Substitutions in a minibinder against a DUF1844 domain-containing protein

The surface that the binder covered on its target, a DUF1844 domain-containing protein from Planctomycetota, was a helical face with a loop on either side. The face mixed aromatic and aliphatic side chains with threonines, a histidine and some acidic residues. One loop lay near the start of the chain and offered valine, alanine and prolines, while the other was rich in isoleucine and proline.

The target sequence was: MALGDETGDVHAPPATLDFLIHTLFTQALMALGRIPNPITQQKMHNLPTAKHFIDTLAMLEQKTAGNRTADESRMLEEIQHQLRLMFMDEQAAGRASAVPTP

The starting design, a helical minibinder of 94 residues, was: SVSKAEKKSAKALAKVLMIMAIVVLAYAKKAKDDAFFDKALKQFRKYAKGFSKKTAKLILKHLDLMEKLRDTAESAEEMRKKGGKEMKKILKKL

Structure prediction before any mutation:
Amino acid sequence: MALGDETGDVHAPPATLDFLIHTLFTQALMALGRIPNPITQQKMHNLPTAKHFIDTLAMLEQKTAGNRTADESRMLEEIQHQLRLMFMDEQAAGRASAVPTP
Amino acid sequence: SVSKAEKKSAKALAKVLMIMAIVVLAYAKKAKDDAFFDKALKQFRKYAKGFSKKTAKLILKHLDLMEKLRDTAESAEEMRKKGGKEMKKILKKL
């Protein structure tokens, strides 16, 4: 859904499921410490926060079941798969929450 | 006419989109996943076109920089830093 140019407004991106999924992916990536926050430059390692965003994606998957396009379903599956692998890697590396490793 | 609240909202959402672009595209570069990079970039360009023409042009310029940095930046960290610097310049213009 788009507001088009006839309004002359400084509009926003469409309110779509894929935009929301990308925002959650972004938050999870930063919480996992894979990419530092571009504003603060601070690197975060907070597995409980990353788990929250991963769980939010799982909740969206359940709540939207039967009501997604094929592209939306594929994106959601791909992003969840990648995040779960990254979460497992960070868990195995012993970087639980924001505890520094030697 | 566009209210103060709507201009503030659009600037905030433009910031969200540019942060998303920096983080997701830098991740894709780090993962060396060009297919994921191209798919994400295409979607972010579509999101940018939801803004007014002036704002969309600035965001699309930022996305063009991110695309160039896939090949010219030595690392995802360089891409993130350069993307962030350009984002801050754009936000001052908005």
């Amino acid at each position: 859904m788009a507001l088009g140019d006839e309004t002359g407004d400084v509009h926003a991106p469409p309110a779509t499921l894929d935009f929301l999924i990308h925002t959650l992916f972004t938050q999870a990536l930063m919480a996992l410490g894979r990419i530092p926050n571009p504003i603060t430059q601070q690197k975060m390692h907070n597995l409980p926060t990353a788990k929250h965003f991963i769980d939010t994606l799982a909740m969206l998957e359940q709540k939207t079941a039967g009501n997604r396009t094929a592209d939306e379903s594929r994106m959601l599956e791909e992003i969840q798969h990648q995040l779960r692998l990254m979460f497992m890697d960070e868990q195995a590396a012993g970087r639980a929450s924001a505890v520094p490793t030697p | 006419s566009v209210s103060k609240a709507e201009k503030k909202s659009a600037k905030a959402l433009a910031k969200v989109l540019m942060i998303m672009a920096i983080v997701v595209l830098a991740y894709a570069k780090k993962a060396k996943d060009d297919a994921f990079f191209d798919k994400a970039l295409k979607q972010f360009r579509k999101y940018a076109k939801g803004f007014s023409k002036k704002t969309a042009k600035l965001i699309l310029k930022h996305l063009d920089l991110m695309e160039k940095l896939r090949d010219t930046a030595e690392s995802a960290e360089e891409m993130r830093k350069k993307g962030g610097k350009e984002m801050k310049k754009i936000l001052k213009k908005l």

All structures were models, and computation alone judged whether a substitution strengthened, weakened or preserved binding.

The binder's first helix ran across the whole site, from target V10, A12 and P13 in the early loop, over the helix bearing F19 to M30, to I35, P38 and I39 in the other loop. Its second helix met target D18, H22, F25 and E78, and its fourth reached the region around target P36 and Q41. Each step began from the best design so far, and its substitutions were carried forward only if the variant ranked higher.

The first step was L13A, in the first helix, where the leucine rested against target A12 and P13. After L13A, the binder was predicted to bind about as before, and the leucine stayed. The alanine only grazed those two residues, which suggested that the bulk of the leucine added little at this edge of the interface.

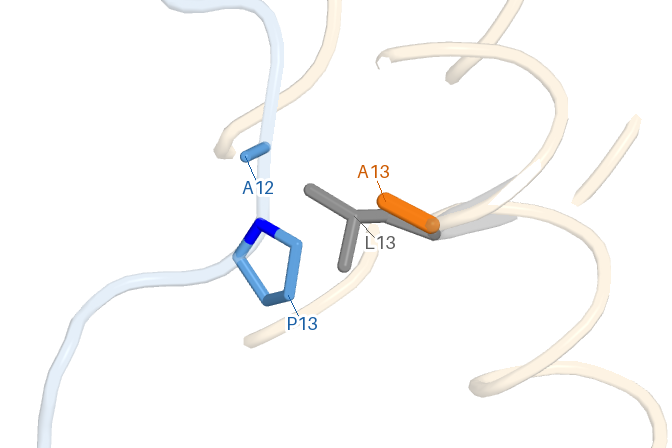
Binder substitution L13A beside target A12 and P13, with the old side chain in gray, the new one in orange and the target's residues in blue. The close-ups each come from a single predicted structure, whose polar contacts are dashed; the text follows the consensus of the predictions, so the two can differ.

Y27T replaced a first-helix tyrosine that lay against target F25, L29, I35 and M86 and made a hydrogen bond to Q82. The binder with Y27T was a weaker predicted hit than the starting design and was set aside. It could not be placed reliably on the target, so its contacts were unknown. Threonine retains a hydroxyl, but it was probably too short to span the hydrophobic patch that the ring had covered.

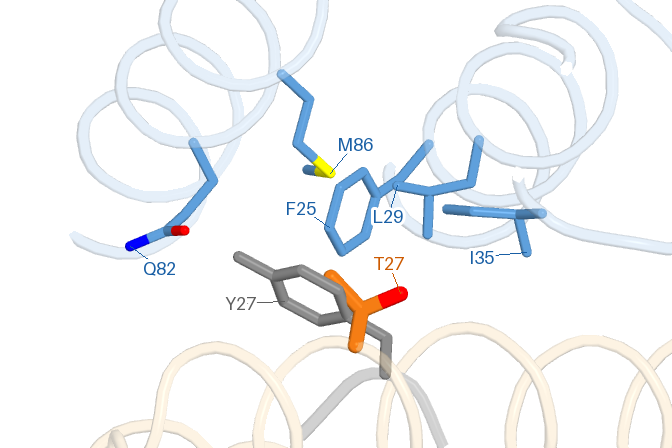
Binder substitution Y27T with target F25, L29, I35, Q82 and M86.

I19Q changed an isoleucine of the first helix that touched target P38 and I39. As long as I19Q was included, the binder was expected to fall far short of the starting design, so the isoleucine remained. No dependable model of the complex emerged. A likely reason was that the side chains of proline and isoleucine offer no hydrogen bonds to repay a glutamine for the water it sheds on burial.

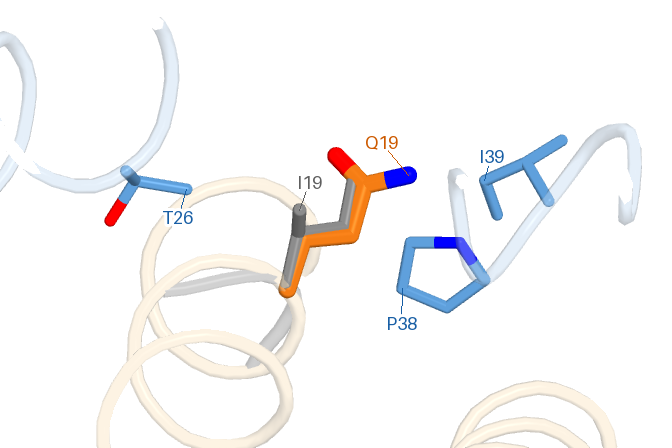
Binder substitution I19Q, laid onto the earlier design's pose, with target T26, P38 and I39.

F51D altered the loop after the binder's second helix, where the phenylalanine leaned on target A12 and P13. For the F51D variant, predicted affinity fell sharply relative to the starting design, and the substitution was dropped. Its position on the target was uncertain. Aromatic rings stack well on proline, and a small, charged aspartate presumably could not replace that nonpolar contact.

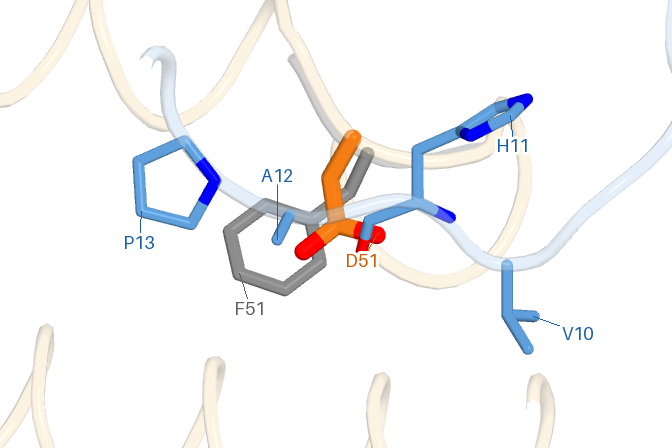
Binder substitution F51D, laid onto the earlier design's pose, with target V10, H11, A12 and P13.

G50E added a side chain at the end of the second helix, where the glycine shared a backbone hydrogen bond with target A12. The G50E variant showed essentially unchanged binding in the calculation and was not kept. The backbone bond survived, and the glutamate met target P13 and P14. Elsewhere, binder V16 gained contact with target F19, and binder R80 with target P38. These additions brought no evident benefit, a reminder that more contacts need not mean a better design.

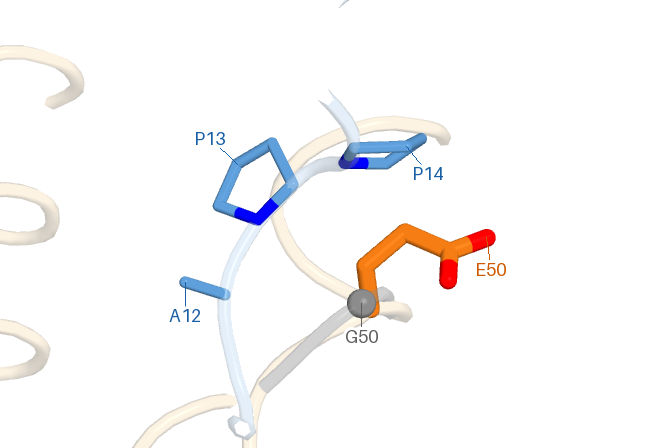
Binder substitution G50E with target A12, P13 and P14.

The next step combined V2A and V16E. Binder V2, in the opening loop, had no lasting contact with the target, while V16 in the first helix only brushed target F19 and T23. The pair was predicted to be an improvement, and this variant became the best design so far. Binder A2 likewise had no consistent partner in this model, but E16 lay along target F19 and formed a hydrogen bond to T23. The longer glutamate may have suited a spot with a ring beside a hydroxyl, although neither substitution was tested alone and the credit could not be assigned.

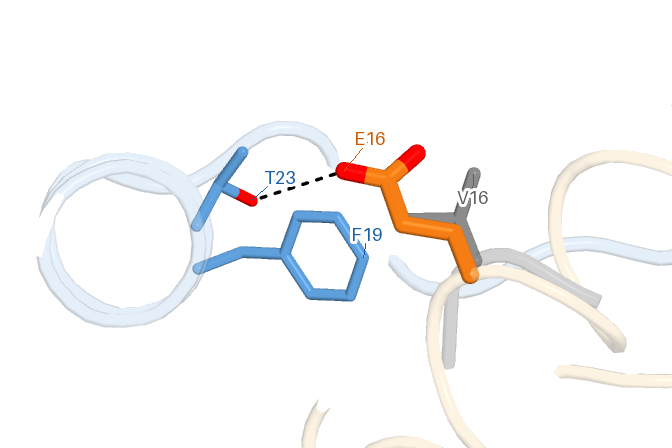
Binder substitution V16E with target F19 and T23.

M20S shortened a first-helix methionine that sat against target F19, H22 and T23. After M20S, the modelled binder held on about as well as the best design so far, which kept its methionine. The serine made a hydrogen bond to target T26, and binder L17 came into contact with target F19. These new interactions may have offset the loss of the methionine's contacts.

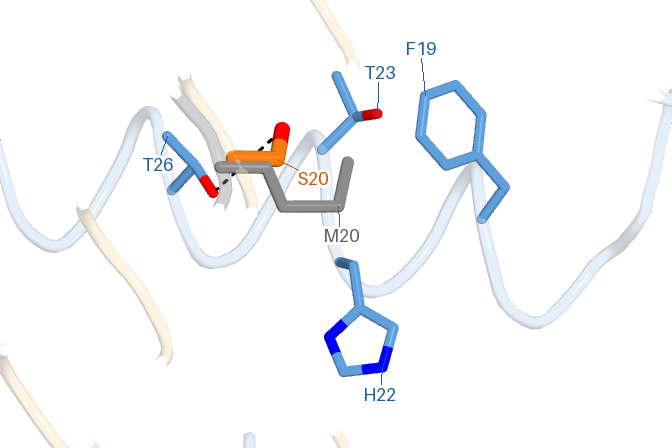
Binder substitution M20S with target F19, H22, T23 and T26.

F44D replaced a second-helix phenylalanine in contact with target H22. The binder with F44D was computed to be a weaker hit than the best design so far and was not taken further. The aspartate hardly reached H22, and binder F36 lost its contact with target I79, although binder A10 and M20 picked up target H11 and T26, respectively. The ring may have both covered the histidine and helped to seat the second helix.

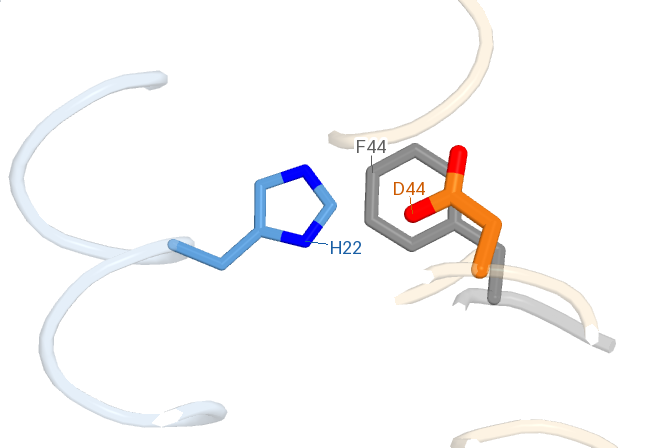
Binder substitution F44D with target H22.

Y27R changed the tyrosine that now touched target F25, L29, I35, Q82 and M86, still with a hydrogen bond to Q82. With Y27R included, the binder was expected to underperform the best design so far by a wide margin, and the tyrosine stayed. The modelling gave no trustworthy arrangement of the two proteins. Since both a short polar residue and a long charged one had lost ground here, this largely hydrophobic patch seemed to favor a broad, uncharged ring.

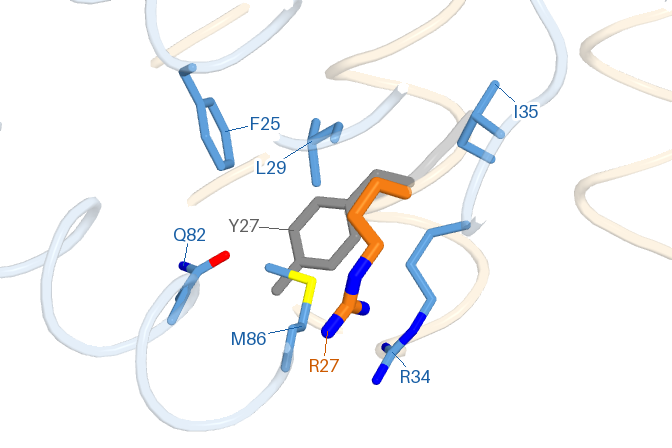
Binder substitution Y27R with target F25, L29, R34, I35, Q82 and M86.

Y47M exchanged a second-helix tyrosine that lay against target D18 and F19 and made hydrogen bonds to their backbone and to H22. For the Y47M variant, computed affinity rose, and the substitution joined V2A and V16E in the best design so far. The methionine fitted against target D18, F19 and H22 without those hydrogen bonds. Binder L13 and L17 gained contact with target F19, and binder K7 with target V10, while binder R80 lost target I35. A flexible nonpolar chain may have let the binder settle more closely around F19, and the lost hydrogen bonds may have been worth little, since water can supply similar ones.

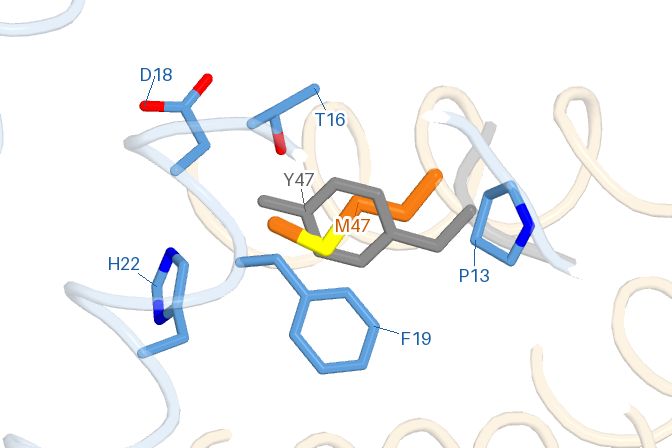
Binder substitution Y47M with target P13, T16, D18, F19 and H22.

V23Y enlarged a first-helix valine surrounded by target T26, L29, M30, I35 and P38. The V23Y variant showed much poorer predicted binding and was discarded. No reliable structure was available to show why. The valine had occupied a hollow between the target's helix and loop, however, and a tyrosine was probably too large to enter it without pushing the proteins apart.

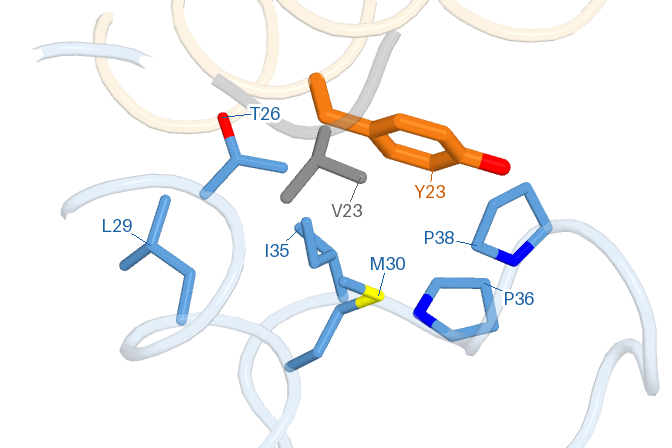
Binder substitution V23Y with target T26, L29, M30, I35, P36 and P38.

Q43R replaced a second-helix glutamine that, by this stage, made a hydrogen bond to target H22 and touched M75. Q43R was predicted to be a setback, and the glutamine was retained. The arginine formed salt bridges with target D18 and D71 and lay against H22 and M75, but the hydrogen bond to H22 disappeared, as did the contact between binder F36 and target M75. Salt bridges near solvent often yield little, and these may not have repaid the cost of fitting in a larger side chain.

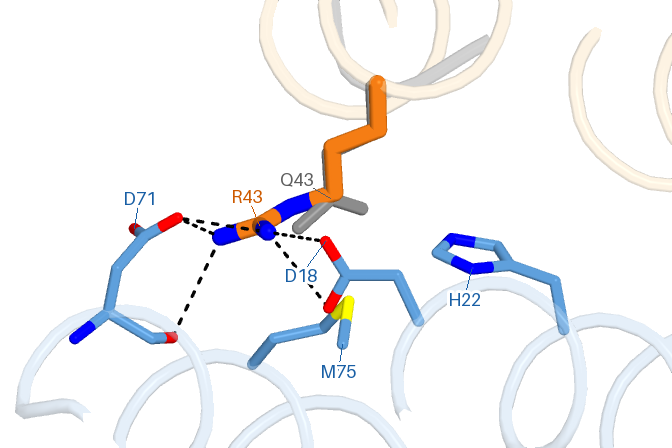
Binder substitution Q43R with target D18, H22, D71 and M75.

R80V changed a fourth-helix arginine that touched target P36 and made a hydrogen bond to Q41. After R80V, the binder was predicted to bind much more tightly, and this variant became the best design so far. The valine nestled against target P36 and P38, while its backbone made a hydrogen bond to Q41. Binder E77 gained contact and a salt bridge with target K43, and binder A26 met target I35, although binder L13 lost target F19. A compact hydrophobic residue plausibly suited the prolines, and removing a positive charge may have eased the approach to the target's lysine.

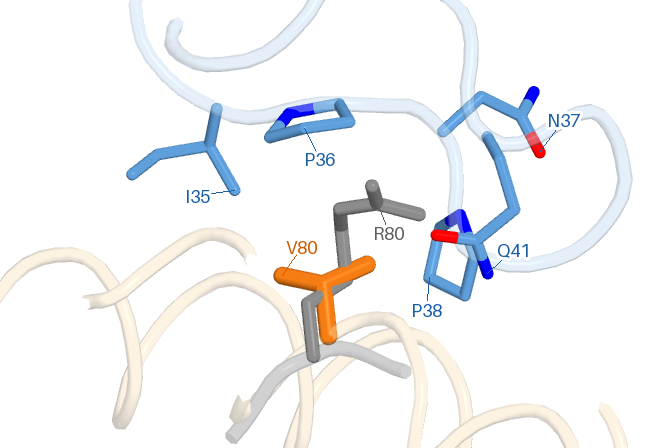
Binder substitution R80V with target I35, P36, N37, P38 and Q41.

M20H replaced the methionine that still lay against target F19, H22 and T23. With M20H in place, the binder was expected to track the best design so far closely, and the substitution was not adopted. The histidine kept the same neighbors and added a hydrogen bond to target T23. Together with the serine variant, this suggested that the partly polar surface here accepted side chains of quite different size and character.

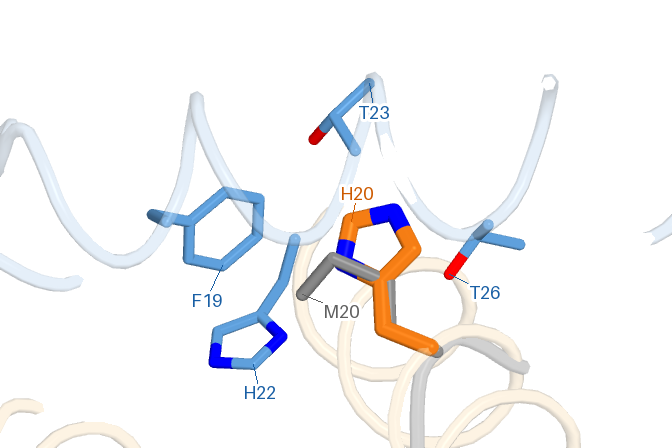
Binder substitution M20H with target F19, H22, T23 and T26.

D33N neutralized an aspartate in the loop after the first helix, close to the similarly charged target E78. For the D33N variant, modelled affinity stayed about level, and the aspartate remained. The asparagine made only glancing contact with E78. Any repulsion between the two acids had probably been mild, perhaps screened by water or balanced by binder K39, which paired with the same glutamate.

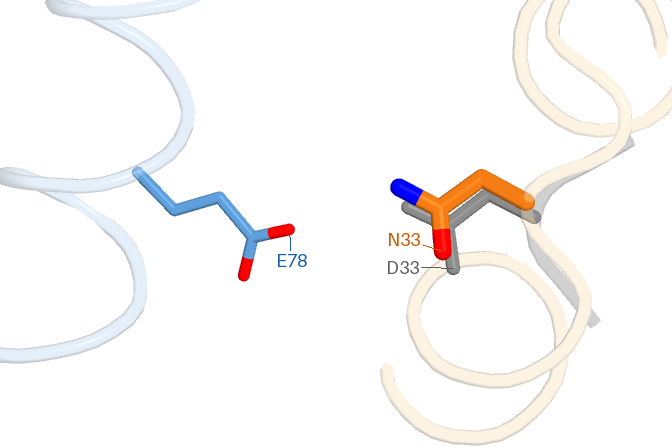
Binder substitution D33N with target E78.

K81E reversed the charge of a fourth-helix lysine that just skimmed target Q41. The K81E variant showed no clear change in predicted binding and was not carried forward. The glutamate was just as marginal a neighbor of Q41, so the sign of the charge seemed to matter little here.

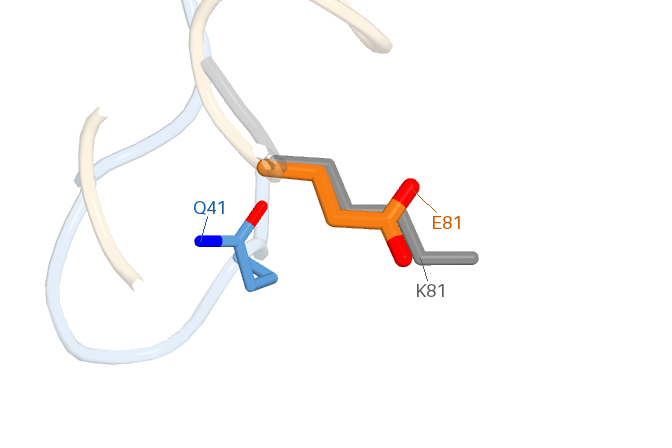
Binder substitution K81E with target Q41.

K81Q put a neutral amide in place of the same lysine, at the fringe of target Q41. By the prediction, K81Q was a wash, and the lysine again stayed. The glutamine also scarcely met Q41. With positive, negative and neutral residues faring alike, binder position 81 appeared to lie outside the working interface, despite being next to V80.

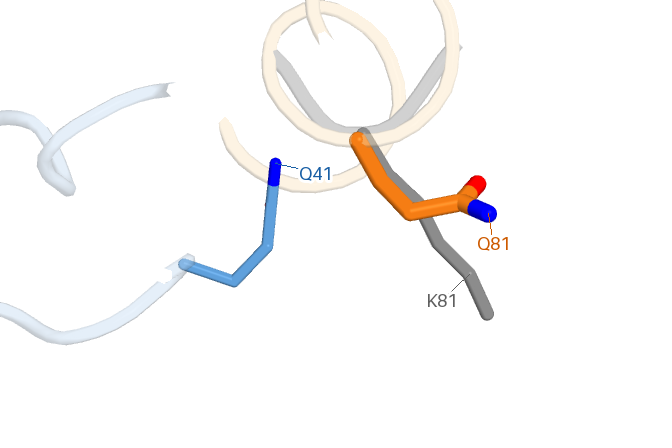
Binder substitution K81Q with target Q41.

Another step paired A2F with L13M. In the best design so far, binder A2 had come to rest on target V10, and binder L13 touched target A12 and P13. After both substitutions, the binder was expected to bind much as before, and neither was kept. The phenylalanine found no stable partner, while the methionine kept target A12 and traded P13 for F19. Opposing effects could not be excluded, but the result agreed with the tolerance seen for L13A.

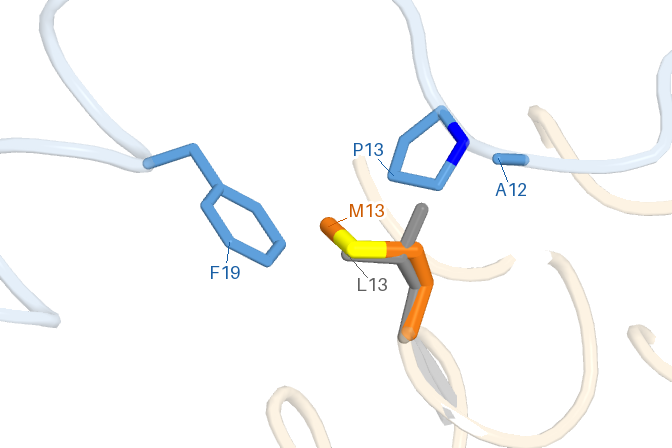
Binder substitution L13M with target A12, P13 and F19.

The best design overall carried V2A, V16E, Y47M and R80V. It ranked far above the starting design in predicted binding, and its interface was modelled with confidence.

Its sequence was: SASKAEKKSAKALAKELMIMAIVVLAYAKKAKDDAFFDKALKQFRKMAKGFSKKTAKLILKHLDLMEKLRDTAESAEEMVKKGGKEMKKILKKL

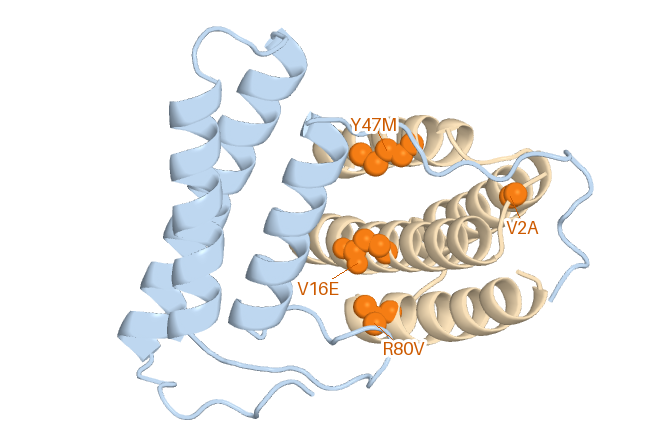
The whole final complex, with the target in pale blue, the binder in pale orange and the side chains that differ from the start as orange spheres.

Taken together, the predictions favored a binder that met this target with hydrophobic side chains of well-matched size. On the first helix, that meant an aliphatic residue at position 19 against target P38 and I39, a small one at 23 between the target's helix and loop, and an aromatic ring at 27 over target F25, L29, I35 and M86. Phenylalanine was preferred to aspartate at binder positions 44 and 51, facing target H22 and the A12 and P13 pair, respectively. The predictions also favored a flexible nonpolar residue at binder position 47 beside target F19, and a compact nonpolar one at 80 against target P36 and P38. Binder E16 was supported only in company with A2, and it kept its contact with target F19 in the final model without a steady hydrogen bond to T23.

The changes to avoid, by the same predictions, were polar or charged replacements at binder positions 19, 27, 44 and 51, a bulky ring at 23, and arginine at 43 or 80, where glutamine and valine, respectively, ranked higher. Binder positions 13, 20, 33, 50 and 81 tolerated the substitutions tried without benefiting from them. Across the site, a close nonpolar fit was a better guide to predicted binding than an added hydrogen bond or salt bridge.